The target is an asparaginase, an enzyme that hydrolyses asparagine. The site of interest combines an arginine-rich stretch of strands and loops near its C-terminus with neighbouring helices and loops.

The target sequence is: MPVPRGGRRSARGSGGPTLQAESQSEATSVKITVICTGGTIDKDYSCDLGGYNFEVGEPAVKRVLDRLRSVNFQYEVHSVVRKDSLDMTPEDRQAIAQACRECVDDRILVTHGTDTMLETAAVLSAIGGKTIVMTGAMRPEKFADSDAQFNFGLAVGALNVLPPGVYVAMSGRVYPWNRCRKDRRTEMFVESQG

The binder is an antibody Fv, which starts as: VH: EVQLVQSGAEVKKPGESLKISCKGSGYDFIFYEIGWVRQMPGKGLEWMGIILPLNSYIRYSPSFQGQVTISADKSITTAYLQWSSLKASDTAMYYCARSSLQIPSEGNFLWGQGTLVTVSS VL: DIVMTQTPLSSPVTLGQPASISCRSSQSVVTGRGHTFLSWLQQRPGQPPRLLIYEASKRASGVPDRFSGSGAGTDFTLKISRVEAEDVGVYYCMQDLDYPITFGGGTKVEIK

In silico complex, binder last:
């Protein structure tokens, strides 16, 4: 059974002093729309006519969310594009932007390949009134040593606290989209101010 | 279609200032580095520095740090190379070239036509 | 700084014969994901440089298939299988993995 530490997580804090928070707040339901566009985060083995191939498949974010027993937010997942970001066209980036514009929700997480993530971010930057956080992975979510789950958690955290704008949540940091770059040698996202 | 077009040849005297330009067209200017390369008469290629217009990230070769200024104007898709005080040893052909920060591609180092700068007393 | 050492300095060639140019980098120009930041440029007399080969072995659009690149890590080769008159010029290798971006010293290909 649970940890007998004195720090019991009161299953529901049923009588604890919420100190005005409950009396002054509405029951809130945070909703996040996840727009999936492919990239390394979504790579998996697939069985096709030519045999097993390692390619962009189903959105990894669904597996990540399914493994969580509970989250205190609602979400929808939409797969808009399924490409390596190097194969994306301007039309693909416009389709991603249109999906973001059409979202009712103000909090949008975009999963994207890392190589051209900033190109898409620039297209999304014209969208007002929404907090859009882009993320991806250097290693496929299917790999035990993947950064995907970490990056997804980082992106969700950023969506909870950041004002409207477009951001990149990668490499343990959250940057405004136009204040970072992917370093060629380390393949990390780093701050870029000249 | 994709082009880098440089400003015309310059004849200058030592001590004069100069700003030469490189206009990019046919692509999304802010996502590609614009680099400057010097070629002295009869010599090889020397990288001088780059600018990424997206965020004004600038990197100079150590040999050119403090010798020139690199800048860009995103609104007219133009990069600049500038001297505050020319020397005769600045006589050379100057090229701009485009490269991607993130991936090696055939779009790396698409080259301008060059700007000949002649500095003589 | 990554030093690019290119040999030979001059390669006089009989028309229709092969030419081979070597480039060695002082450090690896390959990333952990396997991208190779090594390119070959051609500069014909009186013209700006032109990209021939990127990623060590991939021909740029419009480059004839008599040009081929090979190599890995720190040792790279450009080959011209059958030199034509239009191939006269100076060839440079280049790395753009690390700043400063650096070039080889150049190889002059000429018809003898």
């Amino acid at each position: 059974m649970p940890v007998p530490r004195g720090g019991r997580r009161s299953a529901r804090g049923s009588g604890g002093p919420t100190l005005q928070a409950e009396s002054q707040s509405e029951a809130t339901s945070v909703k996040i729309t996840v727009i999936c566009t492919g990239g390394t985060i979504d790579k998996d083995y697939s069985c096709d006519l030519g045999g097993y191939n390692f390619e962009v498949g189903e959105p990894a974010v669904k597996r990540v969310l399914d493994r969580l027993r509970s989250v205190n937010f609602q979400y929808e997942v939409h797969s808009v594009v399924r490409k390596d970001s190097l194969d994306m066209t301007p039309e693909d980036r416009q389709a991603i932007a249109q999906a973001c514009r059409e979202c009712v929700d103000d909090r949008i997480l975009v999963t994207h390949g890392t190589d051209t993530m900033l190109e898409t971010a620039a297209v999304l930057s014209a969208i007002g009134g929404k907090t859009i956080v882009m993320t991806g992975a250097m290693r496929p979510e299917k790999f035990a040593d993947s950064d995907a789950q970490f990056n997804f958690g980082l992106a969700v955290g950023a969506l909870n606290v950041l004002p409207p704008g477009v951001y990149v949540a990668m490499s343990g940091r959250v940057y405004p989209w136009n204040r970072c770059r992917k370093d060629r040698r380390t393949e990390m996202f780093v701050e870029s101010q000249g | 279609e994709v082009q880098l077009v440089q400003s015309g040849a310059e004849v200058k005297k030592p001590g004069e200032s100069l700003k030469i330009s490189c206009k990019g067209s046919g692509y999304d200017f802010i996502f590609y580095e614009i680099g400057w390369v010097r070629q002295m008469p009869g010599k090889g290629l020397e990288w001088m520095g780059i600018i990424l217009p997206l965020n004004s990230y600038i990197r100079y070769s150590p040999s050119f740090q403090g010798q020139v200024t690199i800048s860009a104007d995103k609104s007219i898709t133009t990069a600049y190379l500038q001297w505050s005080s020319l020397k005769a040893s600045d006589t050379a052909m100057y090229y701009c070239a485009r490269s991607s920060l993130q991936i090696p591609s055939e779009g790396n180092f698409l080259w301008g036509q060059g700007t000949l700068v002649t500095v003589s007393s | 700084d990554i030093v690019m050492t290119q040999t030979p300095l001059s390669s006089p060639v009989t028309l229709g014969q092969p030419a081979s140019i070597s480039c060695r980098s002082s450090q690896s120009v390959v990333t952990g994901r396997g991208h190779t930041f090594l390119s070959w440029l051609q500069q014909r007399p009186g013209q700006p440089p032109r990209l021939l080969i990127y990623e060590a072995s991939k021909r740029a659009s419009g480059v004839p298939d008599r040009f081929s690149g090979s190599g890995a890590g720190t040792d790279f080769t450009l080959k011209i299988s059958r030199v034509e008159a239009e191939d006269v010029g100076v060839y440079y290798c280049m790395q753009d993995l690390d700043y400063p971006i650096t070039f080889g010293g150049g190889t002059k290909v000429e018809i003898k």

All structures and outcomes here are computed, and none is confirmed by experiment. Numbering runs sequentially along each chain. Binder residues are marked heavy-chain or light-chain, and unmarked residues are the target's. Each round alters the current lead, the best design so far, and is judged against it.

Does the binder attach better than before with heavy-chain F31N? No, it is predicted to attach less well. This CDR-H1 mutation trades an aromatic ring for a small polar amide. Neither version can be placed reliably on the target, so contacts cannot explain the drop. The starting design remains the current lead.

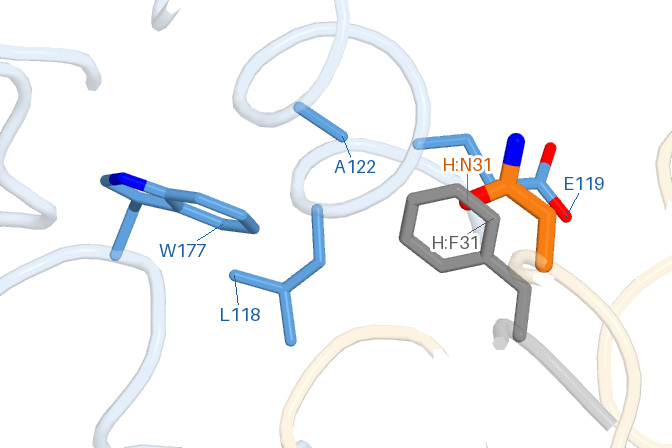
Heavy-chain F31N is shown with target L118, E119, A122 and W177, with the old side chain gray, the new one orange and target residues blue. These views use one predicted model apiece and draw its polar contacts as dashes; a bond that most other predictions lack is treated as absent in the text.

Which way does binding move with light-chain F37W? Upward: predicted binding improves. The complex now has a credible arrangement, in which the CDR-L1 tryptophan lies against R184. Its broad indole probably offers the arginine more surface than phenylalanine can. This variant becomes the current lead.

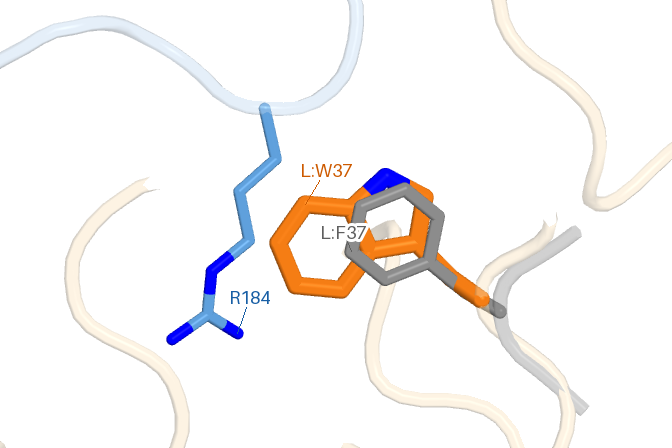
Light-chain F37W is shown with target R184.

What is your best estimate: does heavy-chain N55W + light-chain D98N strengthen, weaken or preserve binding? It weakens it greatly, by the computed estimate. In the current lead, heavy-chain N55 in CDR-H2 hydrogen-bonds to S192 and the N178 backbone, while light-chain D98 in CDR-L3 forms a salt bridge with R185. The variant has no dependable placement and is dropped. Added bulk, lost charge or both could be responsible.

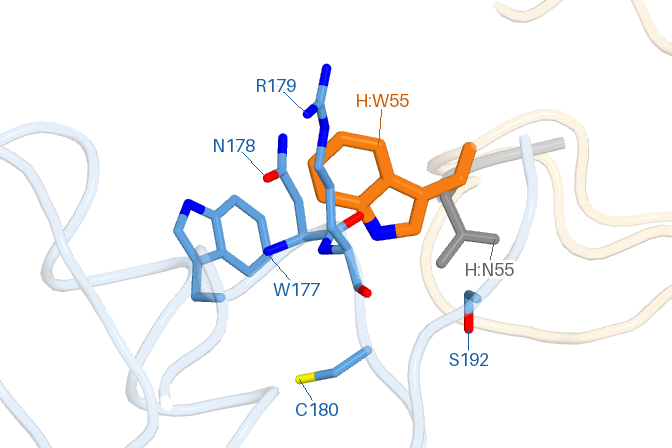
Heavy-chain N55W, laid onto the earlier design's pose, is shown with target W177, N178, R179, C180 and S192.

Would heavy-chain L101P + light-chain I101F bind less well than the current lead? No, it is expected to bind far better. In CDR-H3, the leucine has no lasting contact, and the proline only grazes K182 and R184. In CDR-L3, phenylalanine rests against R184 where isoleucine merely brushes it. Light-chain Y99 also gains a hydrogen bond to R184, although heavy-chain Q102 leaves K182 and light-chain R33 loses its salt bridge with D115. Closer enclosure of R184 or a stiffer loop may help, but neither mutation is tested alone. Both carry forward.

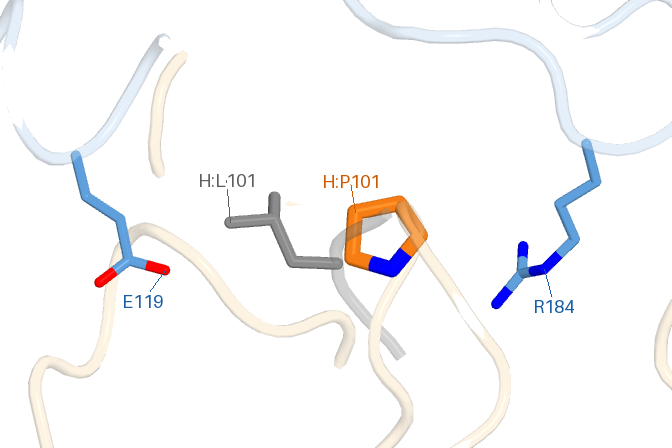
Heavy-chain L101P is shown with target E119 and R184.

Suppose we swap in heavy-chain Y57Q + light-chain F101Y: is that an upgrade? No, it is a predicted downgrade. Heavy-chain Y57 in CDR-H2 hydrogen-bonds to R181 and lies against both R181 and S192, whereas glutamine engages only S192. The new light-chain tyrosine exchanges packing on R184 for a hydrogen bond. Reduced packing against these arginines is a plausible cost, though other contacts shift too. The current lead stays.

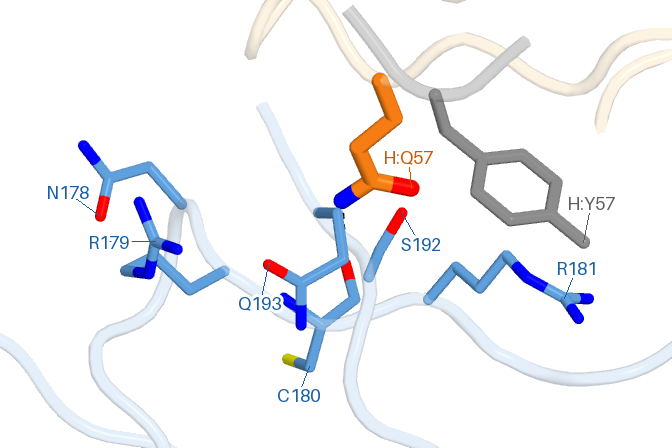
Heavy-chain Y57Q is shown with target residues including R181, S192 and Q193.

After heavy-chain Y57D + heavy-chain Q102S, can you say whether the binder attaches better? No, modelled attachment is about as before. Aspartate replaces the tyrosine's hydrogen bond to R181 with a salt bridge and reaches the Q193 backbone. Serine keeps the glutamine's contact with D115 and adds a hydrogen bond to that residue's backbone. Elsewhere, heavy-chain S99 gains a hydrogen bond to R184 as light-chain Y99 loses its own. The mutations may each be neutral or may cancel, and neither is kept.

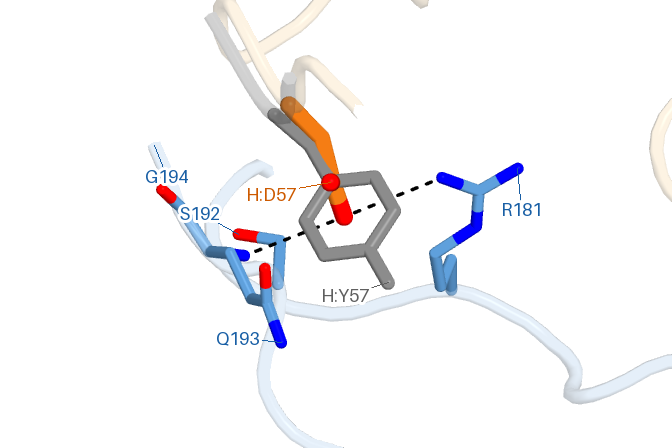
Heavy-chain Y57D is shown with target R181, S192, Q193 and G194.

In which direction does light-chain W37M take binding? Downward: predicted binding deteriorates sharply. Methionine only skims R184, where tryptophan lies firmly against it, and light-chain L97 and light-chain Y99 also lose interactions with that arginine. New salt bridges from light-chain R33 to D115 and E187 do not compensate. A flexible side chain seems a poor substitute for the large flat ring, so tryptophan stays.

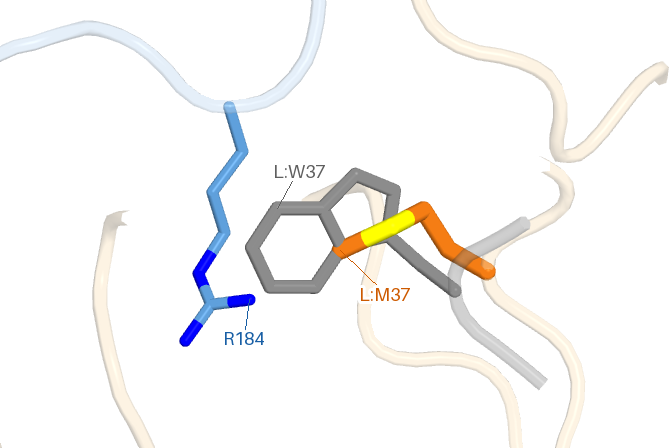
Light-chain W37M is shown with target R184.

Would you estimate that heavy-chain Y57A + heavy-chain S100E strengthens, weakens or preserves binding? It weakens it greatly, according to the prediction. Alanine gives up the tyrosine's hold on R181 and makes only glancing contact with S192, Q193 and G194. The CDR-H3 glutamate retains the serine's backbone hydrogen bond to R184. The lost R181 contact is the more visible suspect, but the glutamate may also carry a cost. Both are discarded.

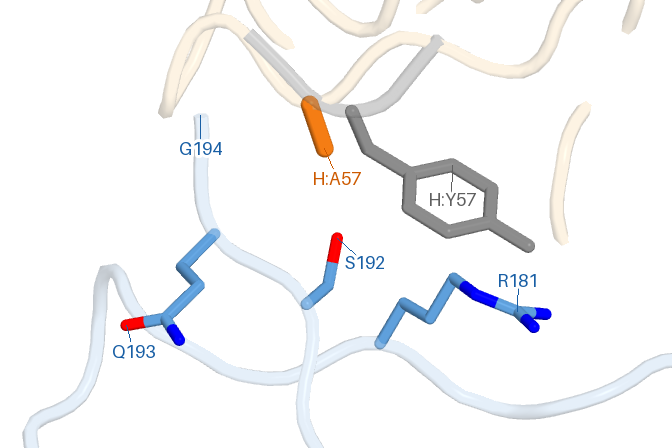
Heavy-chain Y57A is shown with target R181, S192, Q193 and G194.

Would light-chain D96K bind less well than the current lead? Yes, far less well in the prediction. This CDR-L3 aspartate makes a salt bridge and a backbone hydrogen bond with R184. With lysine, no trustworthy arrangement of the complex emerges. Placing a positive charge beside the arginine probably causes repulsion, and the aspartate is retained.

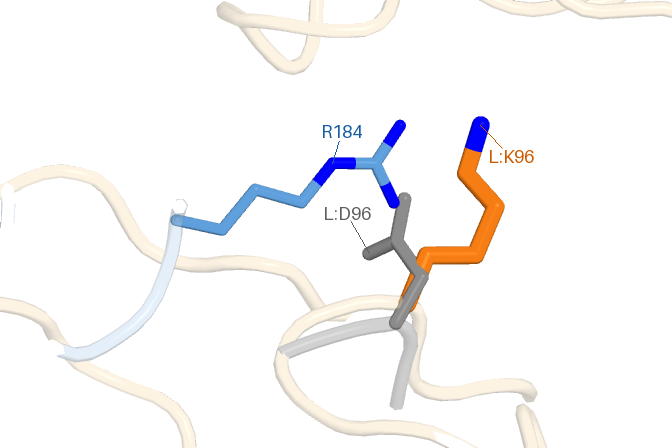
Light-chain D96K is shown with target R184.

Suppose the round brings heavy-chain Y57D + light-chain W37L: would that be an upgrade? No, it is a large computed downgrade. Aspartate again forms a salt bridge with R181 in place of the tyrosine's contacts, while leucine scarcely reaches R184. Since the aspartate is tolerated in an earlier pairing and methionine also fails to replace the tryptophan, losing the indole is the likelier cause. The current lead is unchanged.

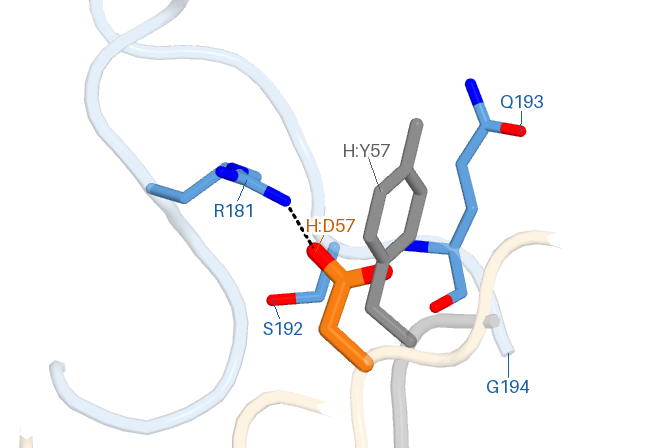
Heavy-chain Y57D is shown with target R181, S192, Q193 and G194.

Does heavy-chain N55S + light-chain L97K make the binder attach better? No, it is expected to attach much less well. The asparagine bonds to S192 and the N178 backbone, and the CDR-L3 leucine sits against R184 and R185. The variant cannot be positioned with confidence and is set aside. Serine may be too short for those bonds, and lysine may be repelled by the arginines.

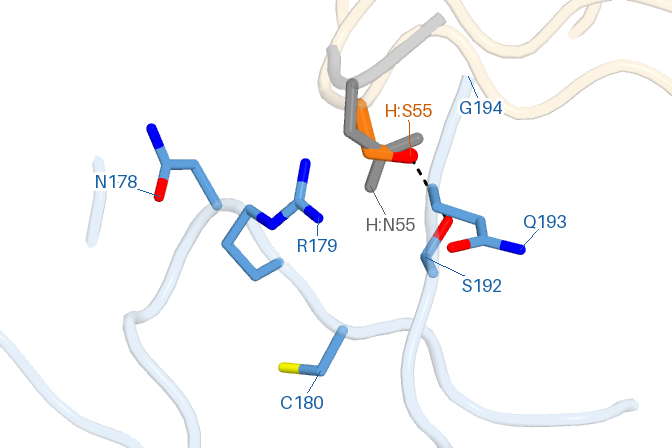
Heavy-chain N55S is shown with target residues including N178, C180 and S192.

For light-chain D96Y + light-chain Y99W, which way does binding go, if it moves at all? Downward: modelled binding deteriorates. The new tyrosine only brushes R184, without the aspartate's salt bridge or backbone hydrogen bond. The tryptophan makes no consistent contact where the old tyrosine bonds to R184. Heavy-chain S99 picks up a hydrogen bond to that arginine, apparently too little to offset the losses. Neither mutation is kept.

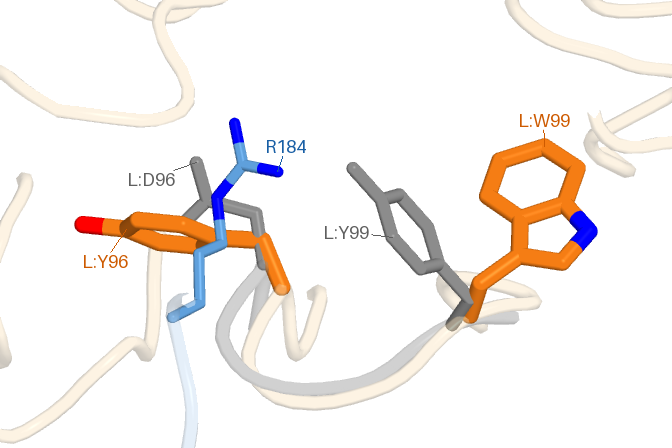
Light-chain D96Y + light-chain Y99W is shown with target R184.

What would you estimate for light-chain R33Y: is binding strengthened, weakened or preserved? It is roughly preserved, by the computed estimate. Both residues at this CDR-L1 position lie against M138 and E187 and make a backbone hydrogen bond to E187, and tyrosine also reaches R139. The shared contacts suggest that the positive charge is dispensable here. The current lead keeps its arginine.

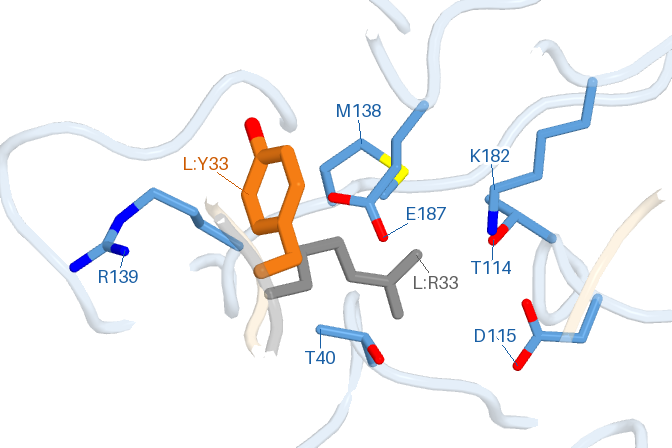
Light-chain R33Y is shown with target residues including M138, R139 and E187.

Would heavy-chain P101N + heavy-chain Q102S bind less well than the current lead? No, it is predicted to bind better. Asparagine, like proline, touches K182 and R184 only lightly, and it also grazes R181. Serine hydrogen-bonds to D115, where glutamine simply rests against it. Heavy-chain S99 gains a hydrogen bond to R184, while light-chain D96 loses its salt bridge. A better polar fit along CDR-H3 may explain the gain, but the credit belongs to the pair. This variant becomes the current lead.

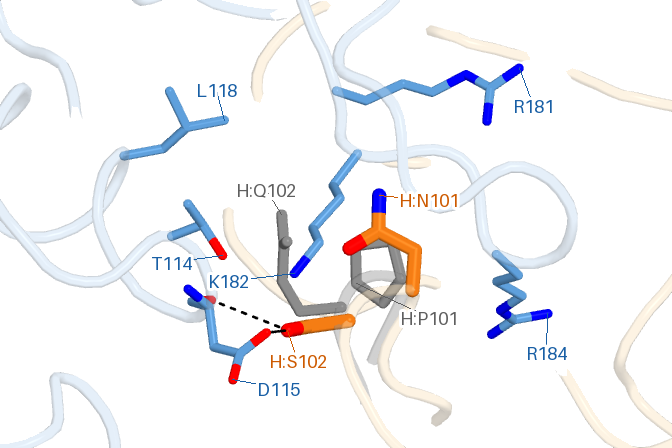
Heavy-chain P101N + heavy-chain Q102S is shown with target residues including D115, R181, K182 and R184.

If heavy-chain Y57D + light-chain L97Q goes in, is that an upgrade? No, it is a steep predicted downgrade. Aspartate replaces the tyrosine's hydrogen bond to R181 with a salt bridge and bonds to the Q193 backbone. Glutamine hardly meets R184 and R185, against which leucine fits closely. Given the aspartate's earlier tolerance, the lost leucine packing is the stronger suspect, and new polar contacts elsewhere do not rescue the pair. It is dropped.

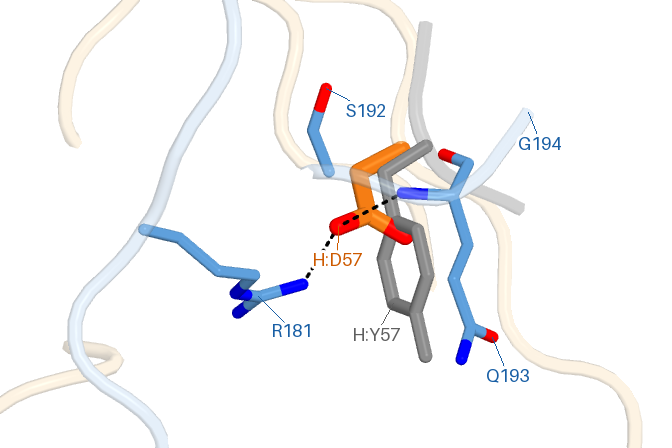
Heavy-chain Y57D is shown with target R181, S192, Q193 and G194.

With heavy-chain N55I + light-chain L97R, does the binder attach better than before? No, its computed attachment is far poorer. Isoleucine's side chain cannot reproduce the asparagine's hydrogen bonds, now to S192 and the C180 backbone. Arginine brings positive charge to where leucine meets R184 and R185. Either could do harm, but the variant's placement is too uncertain to tell. The current lead stands.

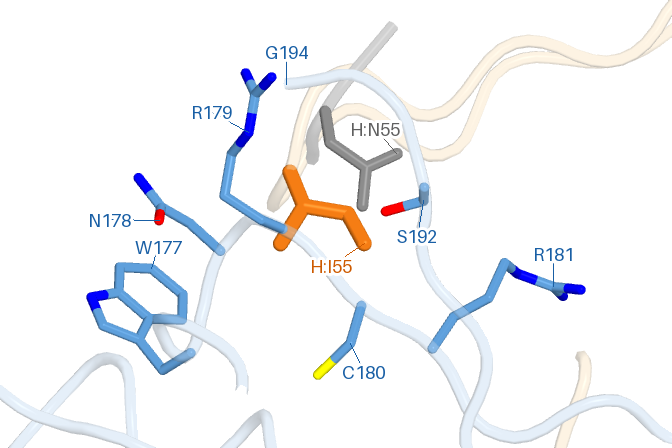
Heavy-chain N55I is shown with target residues including N178, C180 and S192.

What direction does binding take with heavy-chain N101P + light-chain Y99D? Downward: predicted binding declines. Proline, like asparagine, makes only faint contacts, and aspartate loses even the tyrosine's light touch on R184. Light-chain D96 regains its salt bridge, but heavy-chain R59 brings a like charge close to R184 and heavy-chain N55 no longer sits against S192. The direct contacts explain little, so the cost may be indirect. Neither mutation is kept.

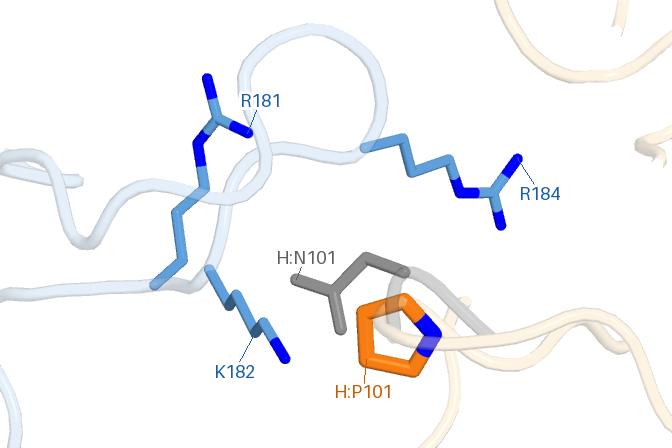
Heavy-chain N101P is shown with target R181, K182 and R184.

The best design overall comes from round fourteen. Relative to the start, it carries heavy-chain L101N + heavy-chain Q102S + light-chain F37W + light-chain I101F. It is predicted to bind far better than the start, with a confidently modelled interface.

Its sequence is: VH: EVQLVQSGAEVKKPGESLKISCKGSGYDFIFYEIGWVRQMPGKGLEWMGIILPLNSYIRYSPSFQGQVTISADKSITTAYLQWSSLKASDTAMYYCARSSNSIPSEGNFLWGQGTLVTVSS VL: DIVMTQTPLSSPVTLGQPASISCRSSQSVVTGRGHTWLSWLQQRPGQPPRLLIYEASKRASGVPDRFSGSGAGTDFTLKISRVEAEDVGVYYCMQDLDYPFTFGGGTKVEIK

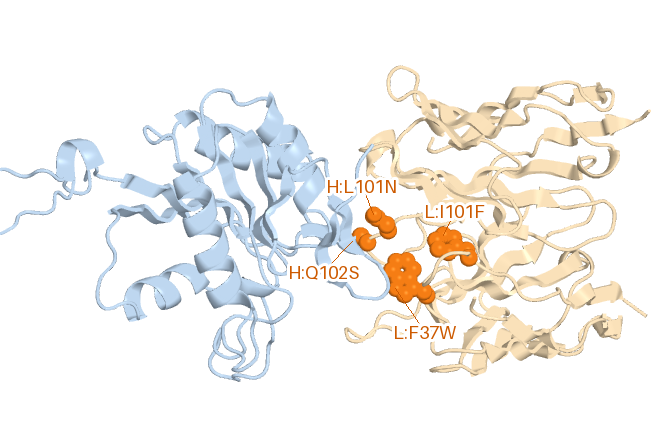
The whole final complex is shown with the target pale blue, the binder pale orange and the side chains that differ from the start as orange spheres.

What, then, does this target want from a binder? Above all, the predictions favor surrounding R184. Aromatic light-chain W37 and light-chain F101 lie against it, with the clearest evidence for the tryptophan, and nonpolar light-chain L97 spans R184 and R185. Acidic heavy-chain E33 pairs with R184, as light-chain D98 does with R185. Heavy-chain S99 hydrogen-bonds to R184, while heavy-chain S100 and light-chain D96 add backbone hydrogen bonds.

Around that centre, the predictions favor a compact amide at heavy-chain N55 for S192 and the nearby backbone, a partner for R181 such as heavy-chain Y57, and a small hydroxyl at heavy-chain S102 for D115, in company with heavy-chain N101. Hydrophobic heavy-chain F31 covers L118, E119 and A122, heavy-chain L54 meets W177 and N178, and heavy-chain I103 meets L86, though the latter two positions are never varied. Light-chain T31 and light-chain R33 engage E187, with tyrosine serving about as well as the arginine.

The predictions argue against positive charge at light-chain position 96 and against smaller side chains in place of light-chain W37. On the less certain evidence of paired mutations, they also discourage polar or positive replacements for light-chain L97, replacing heavy-chain N55, and giving up the contact with R181.